The target was a CPXCG motif-containing cysteine-rich protein from an unclassified Cobetia.

Target sequence: MEDKQERAVNEALHEAEINCPYCDTPFTVFLDLDEGSLTNIIDCERCCQPIQVRQQVDPVSGELEGLDIGQDDDVL

Starting minibinder: HNNAILQLNAILRSVSPGQRKKVIKVIKYIKRILKKRKVLLFEKIIAREVIKRVKRRAPDISERIIRRIIRLIIIILIRRAARRQ

All structures and outcomes here are computed predictions, untested by experiment.

The first mutant, Asn3Pro + Lys38Arg + Leu41Ser, changed a residue in the binder's helix 1 and two loop residues, none in steady contact with the target. The modelled interface was plausibly as stable as before, and the starting design remained the incumbent. The new residues also stayed clear of the target, which probably explains the tolerance.

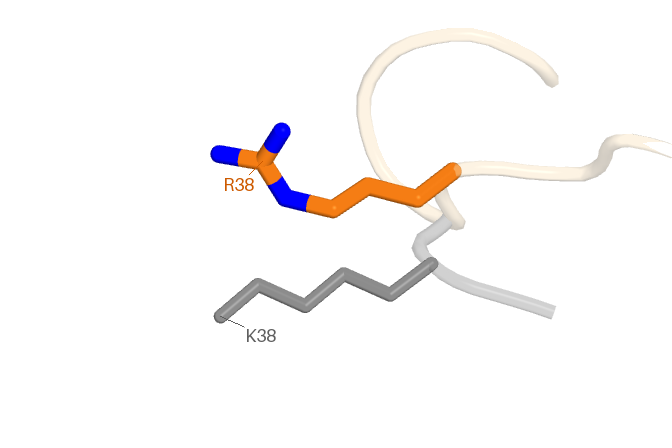
Lys38Arg, with the old side chain gray and the new one orange; target residues, blue when shown, are too distant to appear. These views use one predicted model apiece and draw its polar contacts as dashes; the text follows the consensus of the predictions, so the two can differ.

Ile24Leu + Lys35Glu + Arg80Lys came next. On helix 2, Ile24 lay against target Thr28 and Phe30, and Lys35 grazed target Val9. On helix 4, Arg80 hydrogen-bonded to the target's Ala8 backbone, touched its Ala12 and paired with its Asp34. Together the edits were predicted to disfavor binding and were dropped. No reliable pose emerged; lysine may not reproduce arginine's reach and hydrogen bonding, but no single edit could be blamed.

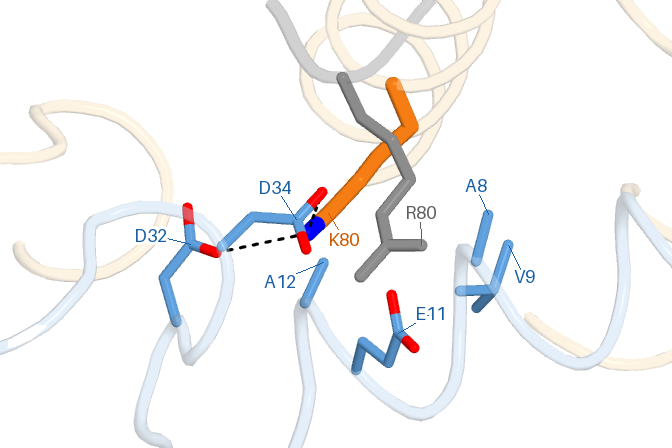
Arg80Lys beside target Ala8, Ala12, Asp32 and Asp34.

Lys36Glu reversed a charge on helix 2 that had no regular target partner. The computed complex was about as tight as before, so the incumbent stayed. The glutamate found no partner either, though binder Asn9 picked up target Ile42.

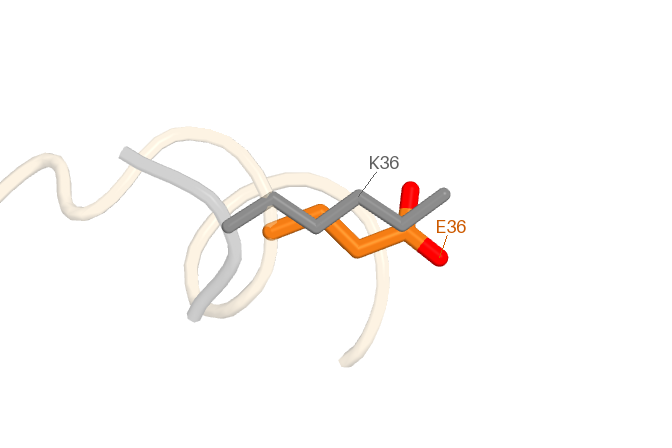
Lys36Glu, with no target residue nearby.

Arg20Tyr replaced a helix 2 arginine that formed a salt bridge with target Glu45. This mutant performed worse than the incumbent in the predictions and was discarded. Its placement was uncertain, perhaps because a neutral ring cannot supply the charge that the carboxylate favors.

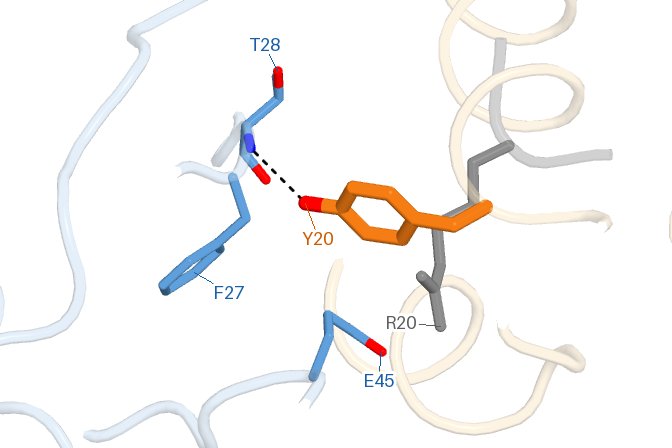
Arg20Tyr near target Phe27, Thr28 and Glu45.

Lys31Ala shortened a helix 2 side chain resting on target Leu13. The modelled interface was plausibly more stable, and this became the incumbent. Alanine only brushed that leucine, while binder Arg80 gained a hydrogen bond to the target's Glu11 backbone. Removing a long, charged residue beside a hydrophobic one may have let the surfaces settle together.

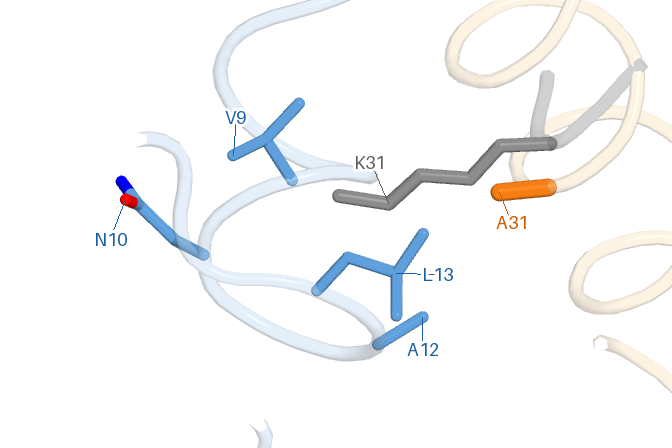
Lys31Ala with target Val9, Asn10, Ala12 and Leu13.

Lys35Ala removed a lysine that now formed a salt bridge with target Glu11. The edit was predicted to be roughly binding-neutral and was not kept. Alanine merely grazed target Asn10, suggesting that the bridge had contributed little.

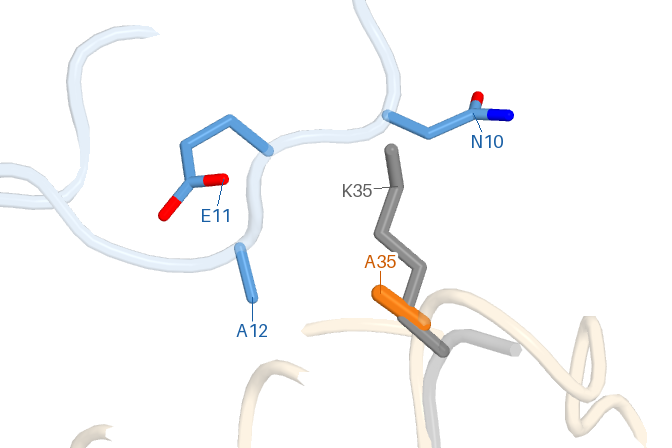
Lys35Ala near target Asn10, Glu11 and Ala12.

In Asn3Pro + Ile5Leu + Arg64Ser, only Ile5 of helix 1 had been touching the target, at Phe30, Leu31 and Asp32. The predicted complex was weaker, and the incumbent stood. Leu5 lost target Asp32, while binder Leu6, Leu8 and Arg13 lost target Asn40, Leu13 and Asp43, respectively; binder Asn9 gained packing against target Phe30. Altered branching at position 5 may have shifted the helix, although that edit was never isolated.

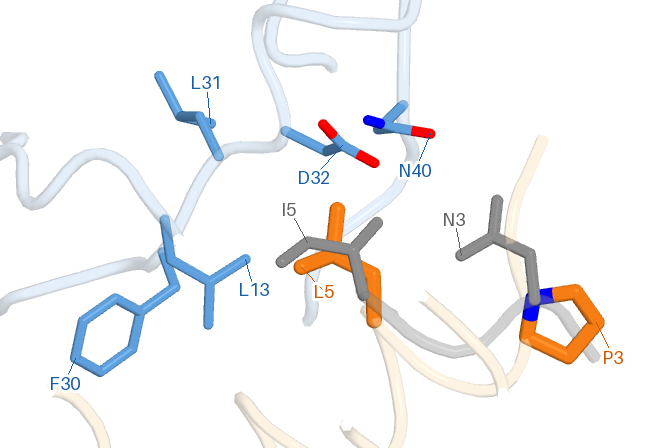
Ile5Leu and Asn3Pro with target Phe30, Leu31, Asp32 and Asn40.

Arg20Ala cut back the arginine paired with target Glu45. In the predictions it performed far worse than the incumbent and was rejected. Alanine made no lasting contact, and binder Leu8 lost target Leu13. Since both a large and a small neutral residue fared poorly here, the positive charge probably mattered.

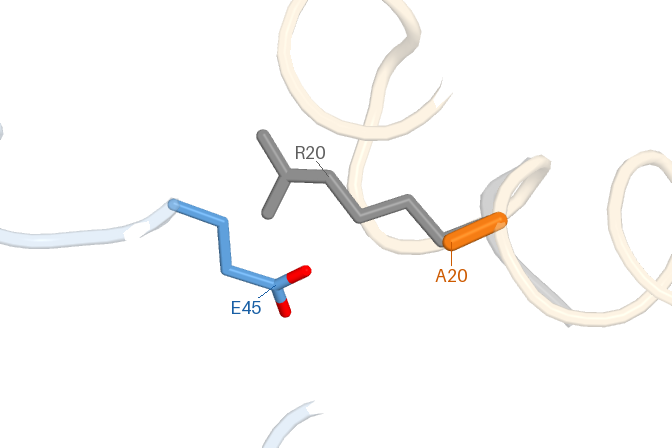
Arg20Ala opposite target Glu45.

Arg80Asn changed the arginine that engaged the target's Glu11 backbone, Ala12 and Asp34. The modelled interface was plausibly less stable, so arginine stayed. Asparagine still touched target Asp34, but without the salt bridge or backbone hydrogen bond, and binder Leu8 again lost target Leu13. The short amide likely lacked both reach and charge.

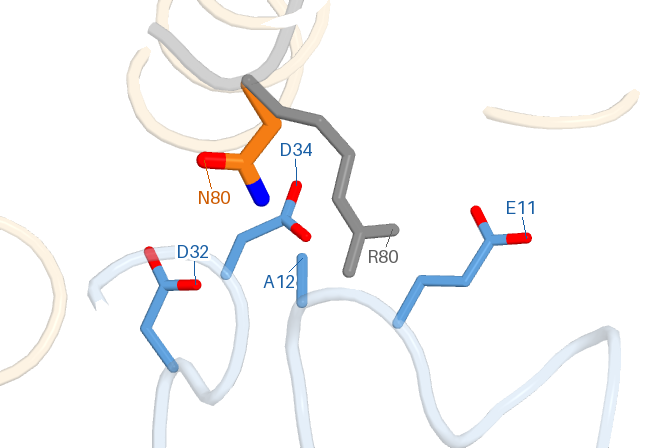
Arg80Asn with target Glu11, Ala12, Asp32 and Asp34.

Asn9Arg altered a helix 1 residue that sat against target Val29 and Ile42 and hydrogen-bonded to the target's Phe30 backbone. The edit was predicted to disfavor binding strongly and was dropped. No dependable pose remained. A compact amide suits the exposed backbone of a strand, and arginine was probably too long for this spot.

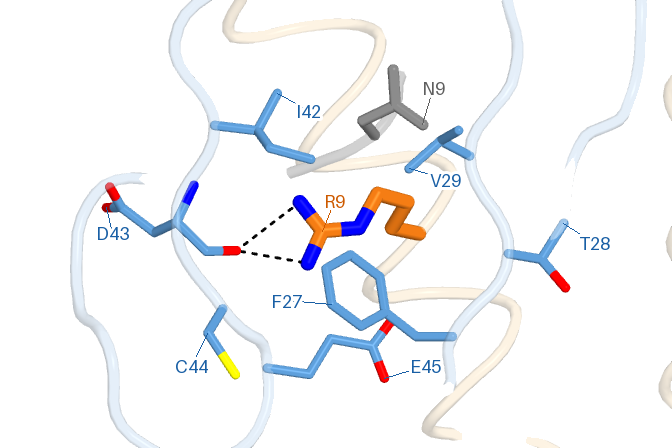
Asn9Arg among target Thr28, Val29, Ile42 and Asp43.

Asn9Phe + Leu12Lys + Lys28Tyr changed that same asparagine, a leucine lying on target Phe30, and a lysine that touched target Val9 and Phe30 and paired with target Glu15. The computed complex was much weaker, leaving the incumbent in place. The mutant could not be positioned reliably. Losing a hydrogen bond, a hydrophobic contact or a salt bridge could each have contributed.

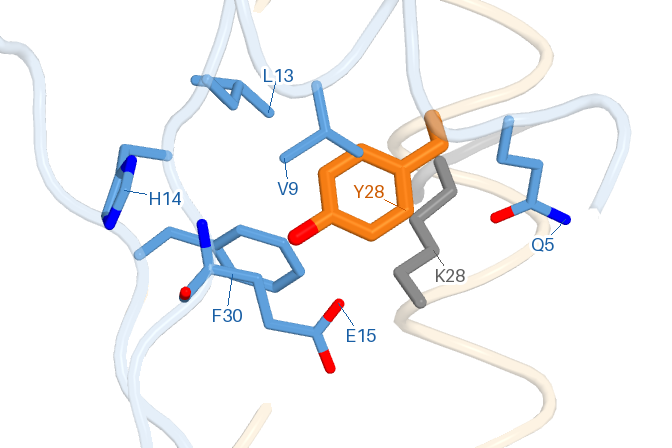
Lys28Tyr, overlaid on the earlier pose, near target Val9, Glu15 and Phe30.

Tyr29Leu exchanged a helix 2 residue with no steady target contact. Its predicted performance was on par with the incumbent, which was retained. Leucine was equally unengaged, so the ring seemed dispensable.

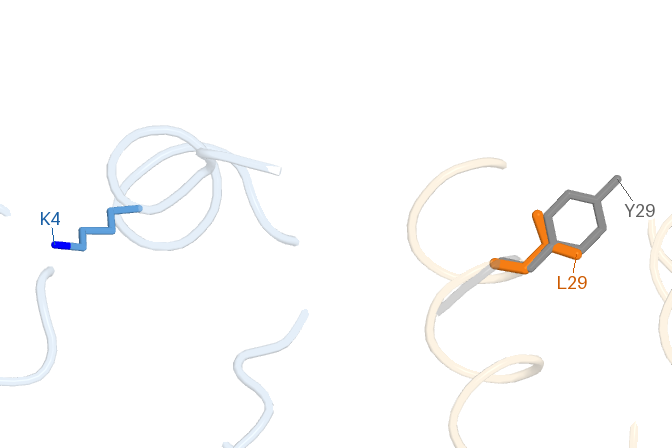
Tyr29Leu near target Lys4.

Ile27Phe + Arg32Glu + Arg80Tyr replaced an isoleucine against target Phe30, an arginine grazing target Gln5, and the arginine paired with target Asp34. The modelled interface was plausibly far less stable, and the edits were discarded. Without a trustworthy pose the cause was unclear. Losing Arg80 had already proved costly, and a bulkier residue 27 might have added crowding.

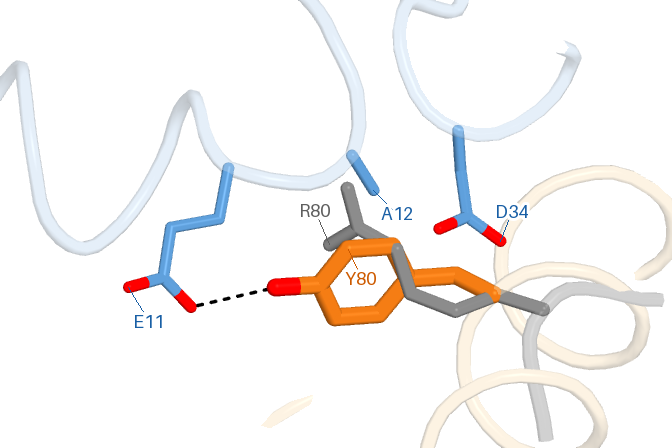
Arg80Tyr beside target Glu11, Ala12 and Asp34.

Lys28Ala + Tyr29Ala + Ile76Phe changed the partner of target Glu15, its unengaged neighbor, and a helix 4 residue lightly touching target Ala12, Leu13 and Asp32. The combination was predicted to disfavor binding heavily and was not kept. It gave no convincing pose; the missing salt bridge and the larger residue 76 were both possible causes.

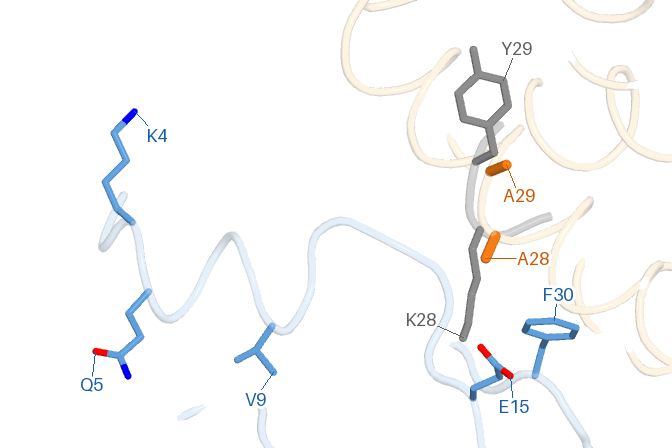
Lys28Ala and Tyr29Ala with target Val9, Glu15 and Phe30.

Leu8Val trimmed a helix 1 residue that leaned on target Leu13. The predicted complex was tighter, and the edit joined Lys31Ala in the incumbent. Valine lay against target Phe30 instead. The smaller hydrophobic side chain may have fitted better among the binder residues gathered around that ring.

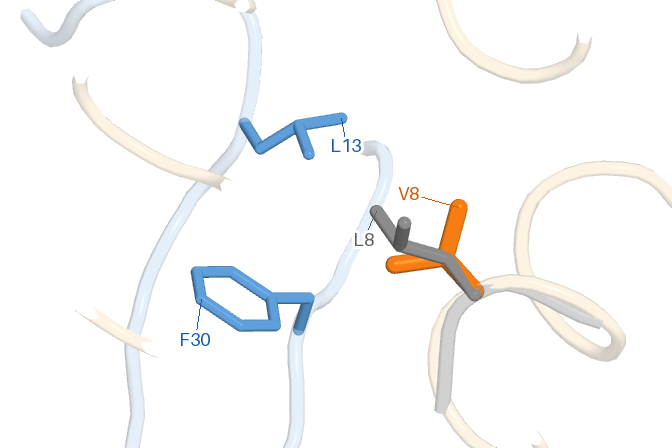
Leu8Val with target Leu13 and Phe30.

Leu6Phe + Leu12Met + Ile76Arg changed residues touching target Asn40, Phe30 and Leu13, respectively. The mutant performed far worse than the incumbent in the predictions and was set aside. Its binding mode was unresolved. A charge beside target Leu13 or extra bulk on helix 1 could have spoiled the fit, but their effects were inseparable.

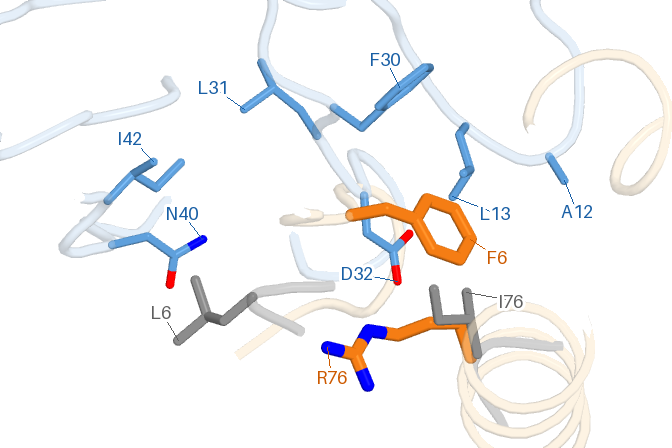
Leu6Phe and Ile76Arg, overlaid on the earlier pose, near target Leu13, Phe30, Asp32 and Asn40.

His1Ser + Lys25Glu + Ala47Val altered the binder's N-terminus, helix 2 and helix 3, all at positions without steady target contacts. The modelled interface was plausibly more stable, and all three edits were carried forward. The new residues made no contacts either, and binder Arg13 lost target Glu45, so the contacts did not explain the gain.

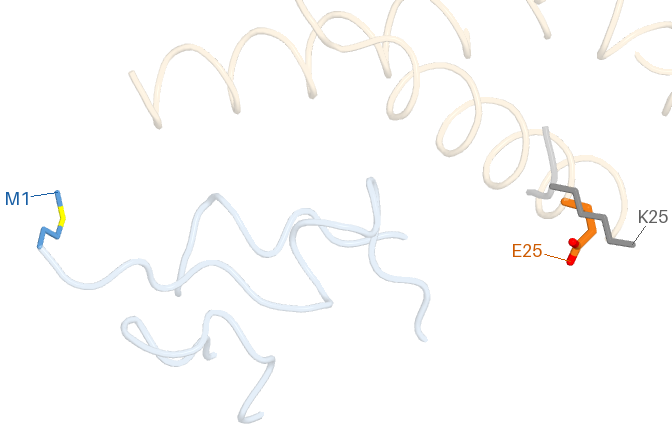
Lys25Glu near target Met1.

Lys44Glu + Lys52Arg + Leu72Asn changed residues on helices 3 and 4 that lay outside the interface. The set was predicted to favor binding and entered the incumbent. These positions stayed unengaged, but binder Arg13 regained target Glu45, and binder Ala31 settled against target Leu13. An indirect adjustment of the helices was possible, though no individual edit could be credited.

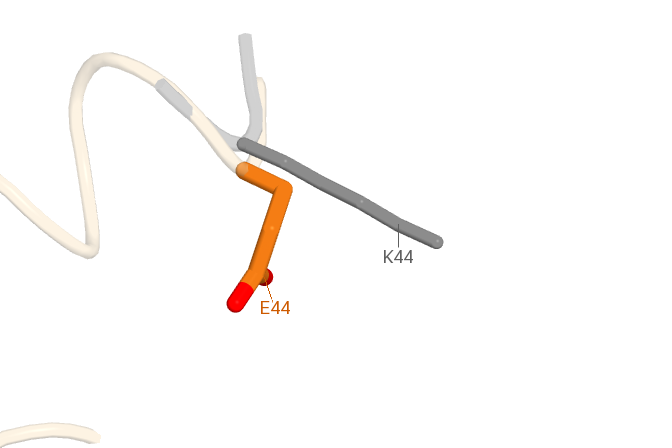
Lys44Glu, with no target residue close enough to show.

Arg83Asn replaced a helix 4 arginine that formed salt bridges with target Asp32 and Asp34. The computed complex was weaker, and arginine was kept. Asparagine barely reached target Asp34. As at binder position 80, a short, neutral side chain appeared ill suited to this acidic patch.

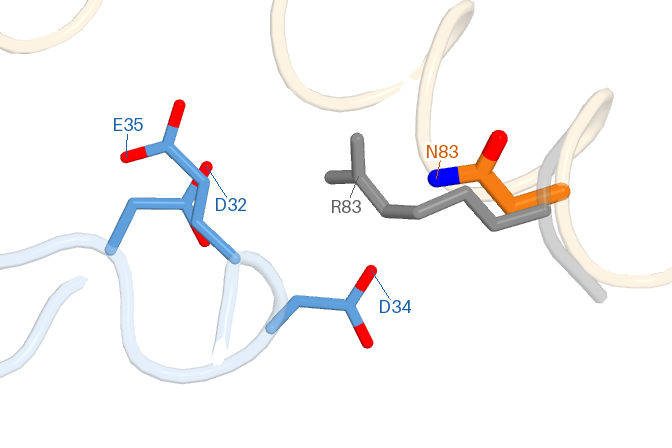
Arg83Asn near target Asp32, Asp34 and Glu35.

The best design therefore carried His1Ser + Leu8Val + Lys25Glu + Lys31Ala + Lys44Glu + Ala47Val + Lys52Arg + Leu72Asn. It was predicted to be far better than the start, with a confidently modelled interface.

Final sequence: SNNAILQVNAILRSVSPGQRKKVIEVIKYIARILKKRKVLLFEEIIVREVIRRVKRRAPDISERIIRRIIRNIIIILIRRAARRQ

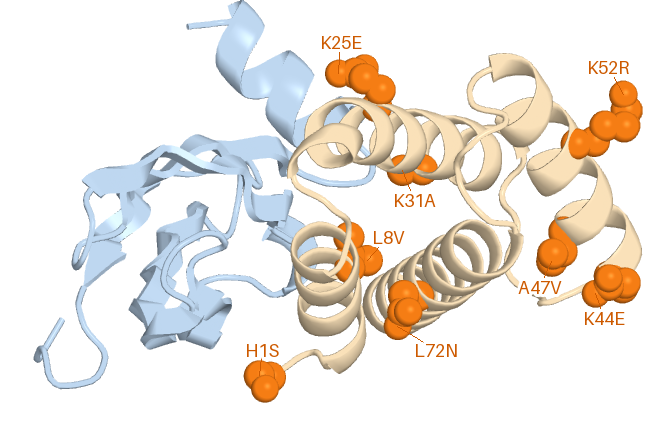
The final complex, with the target pale blue, the binder pale orange and side chains that differ from the start as orange spheres.

Overall, the predictions favored a binder that covered target Phe30 and Leu13 with modest aliphatic side chains. Binder Ile5, Val8, Leu12 and Ile27 surrounded the phenylalanine, and binder Ala31, Ile73 and Ile76 met the leucine. Smaller residues helped at positions 8 and 31, whereas mutants placing aromatic or charged residues in these clusters fared badly, though always alongside other edits. At binder position 9, the preference was for asparagine, hydrogen-bonded to the target's Phe30 backbone.

Around that center, the predictions favored long, positive side chains facing the target's acids: binder Arg20 against target Glu45, and binder Arg80 and Arg83 against target Asp32 and Asp34. Binder Lys28, paired with target Glu15, may belong with them but was never changed alone, while the salt bridge from binder Lys35 was dispensable. Edits confined to positions outside the interface were neutral or helpful. The clearest things to avoid were neutral replacements at binder positions 20, 80 and 83, and a bulky residue at position 9.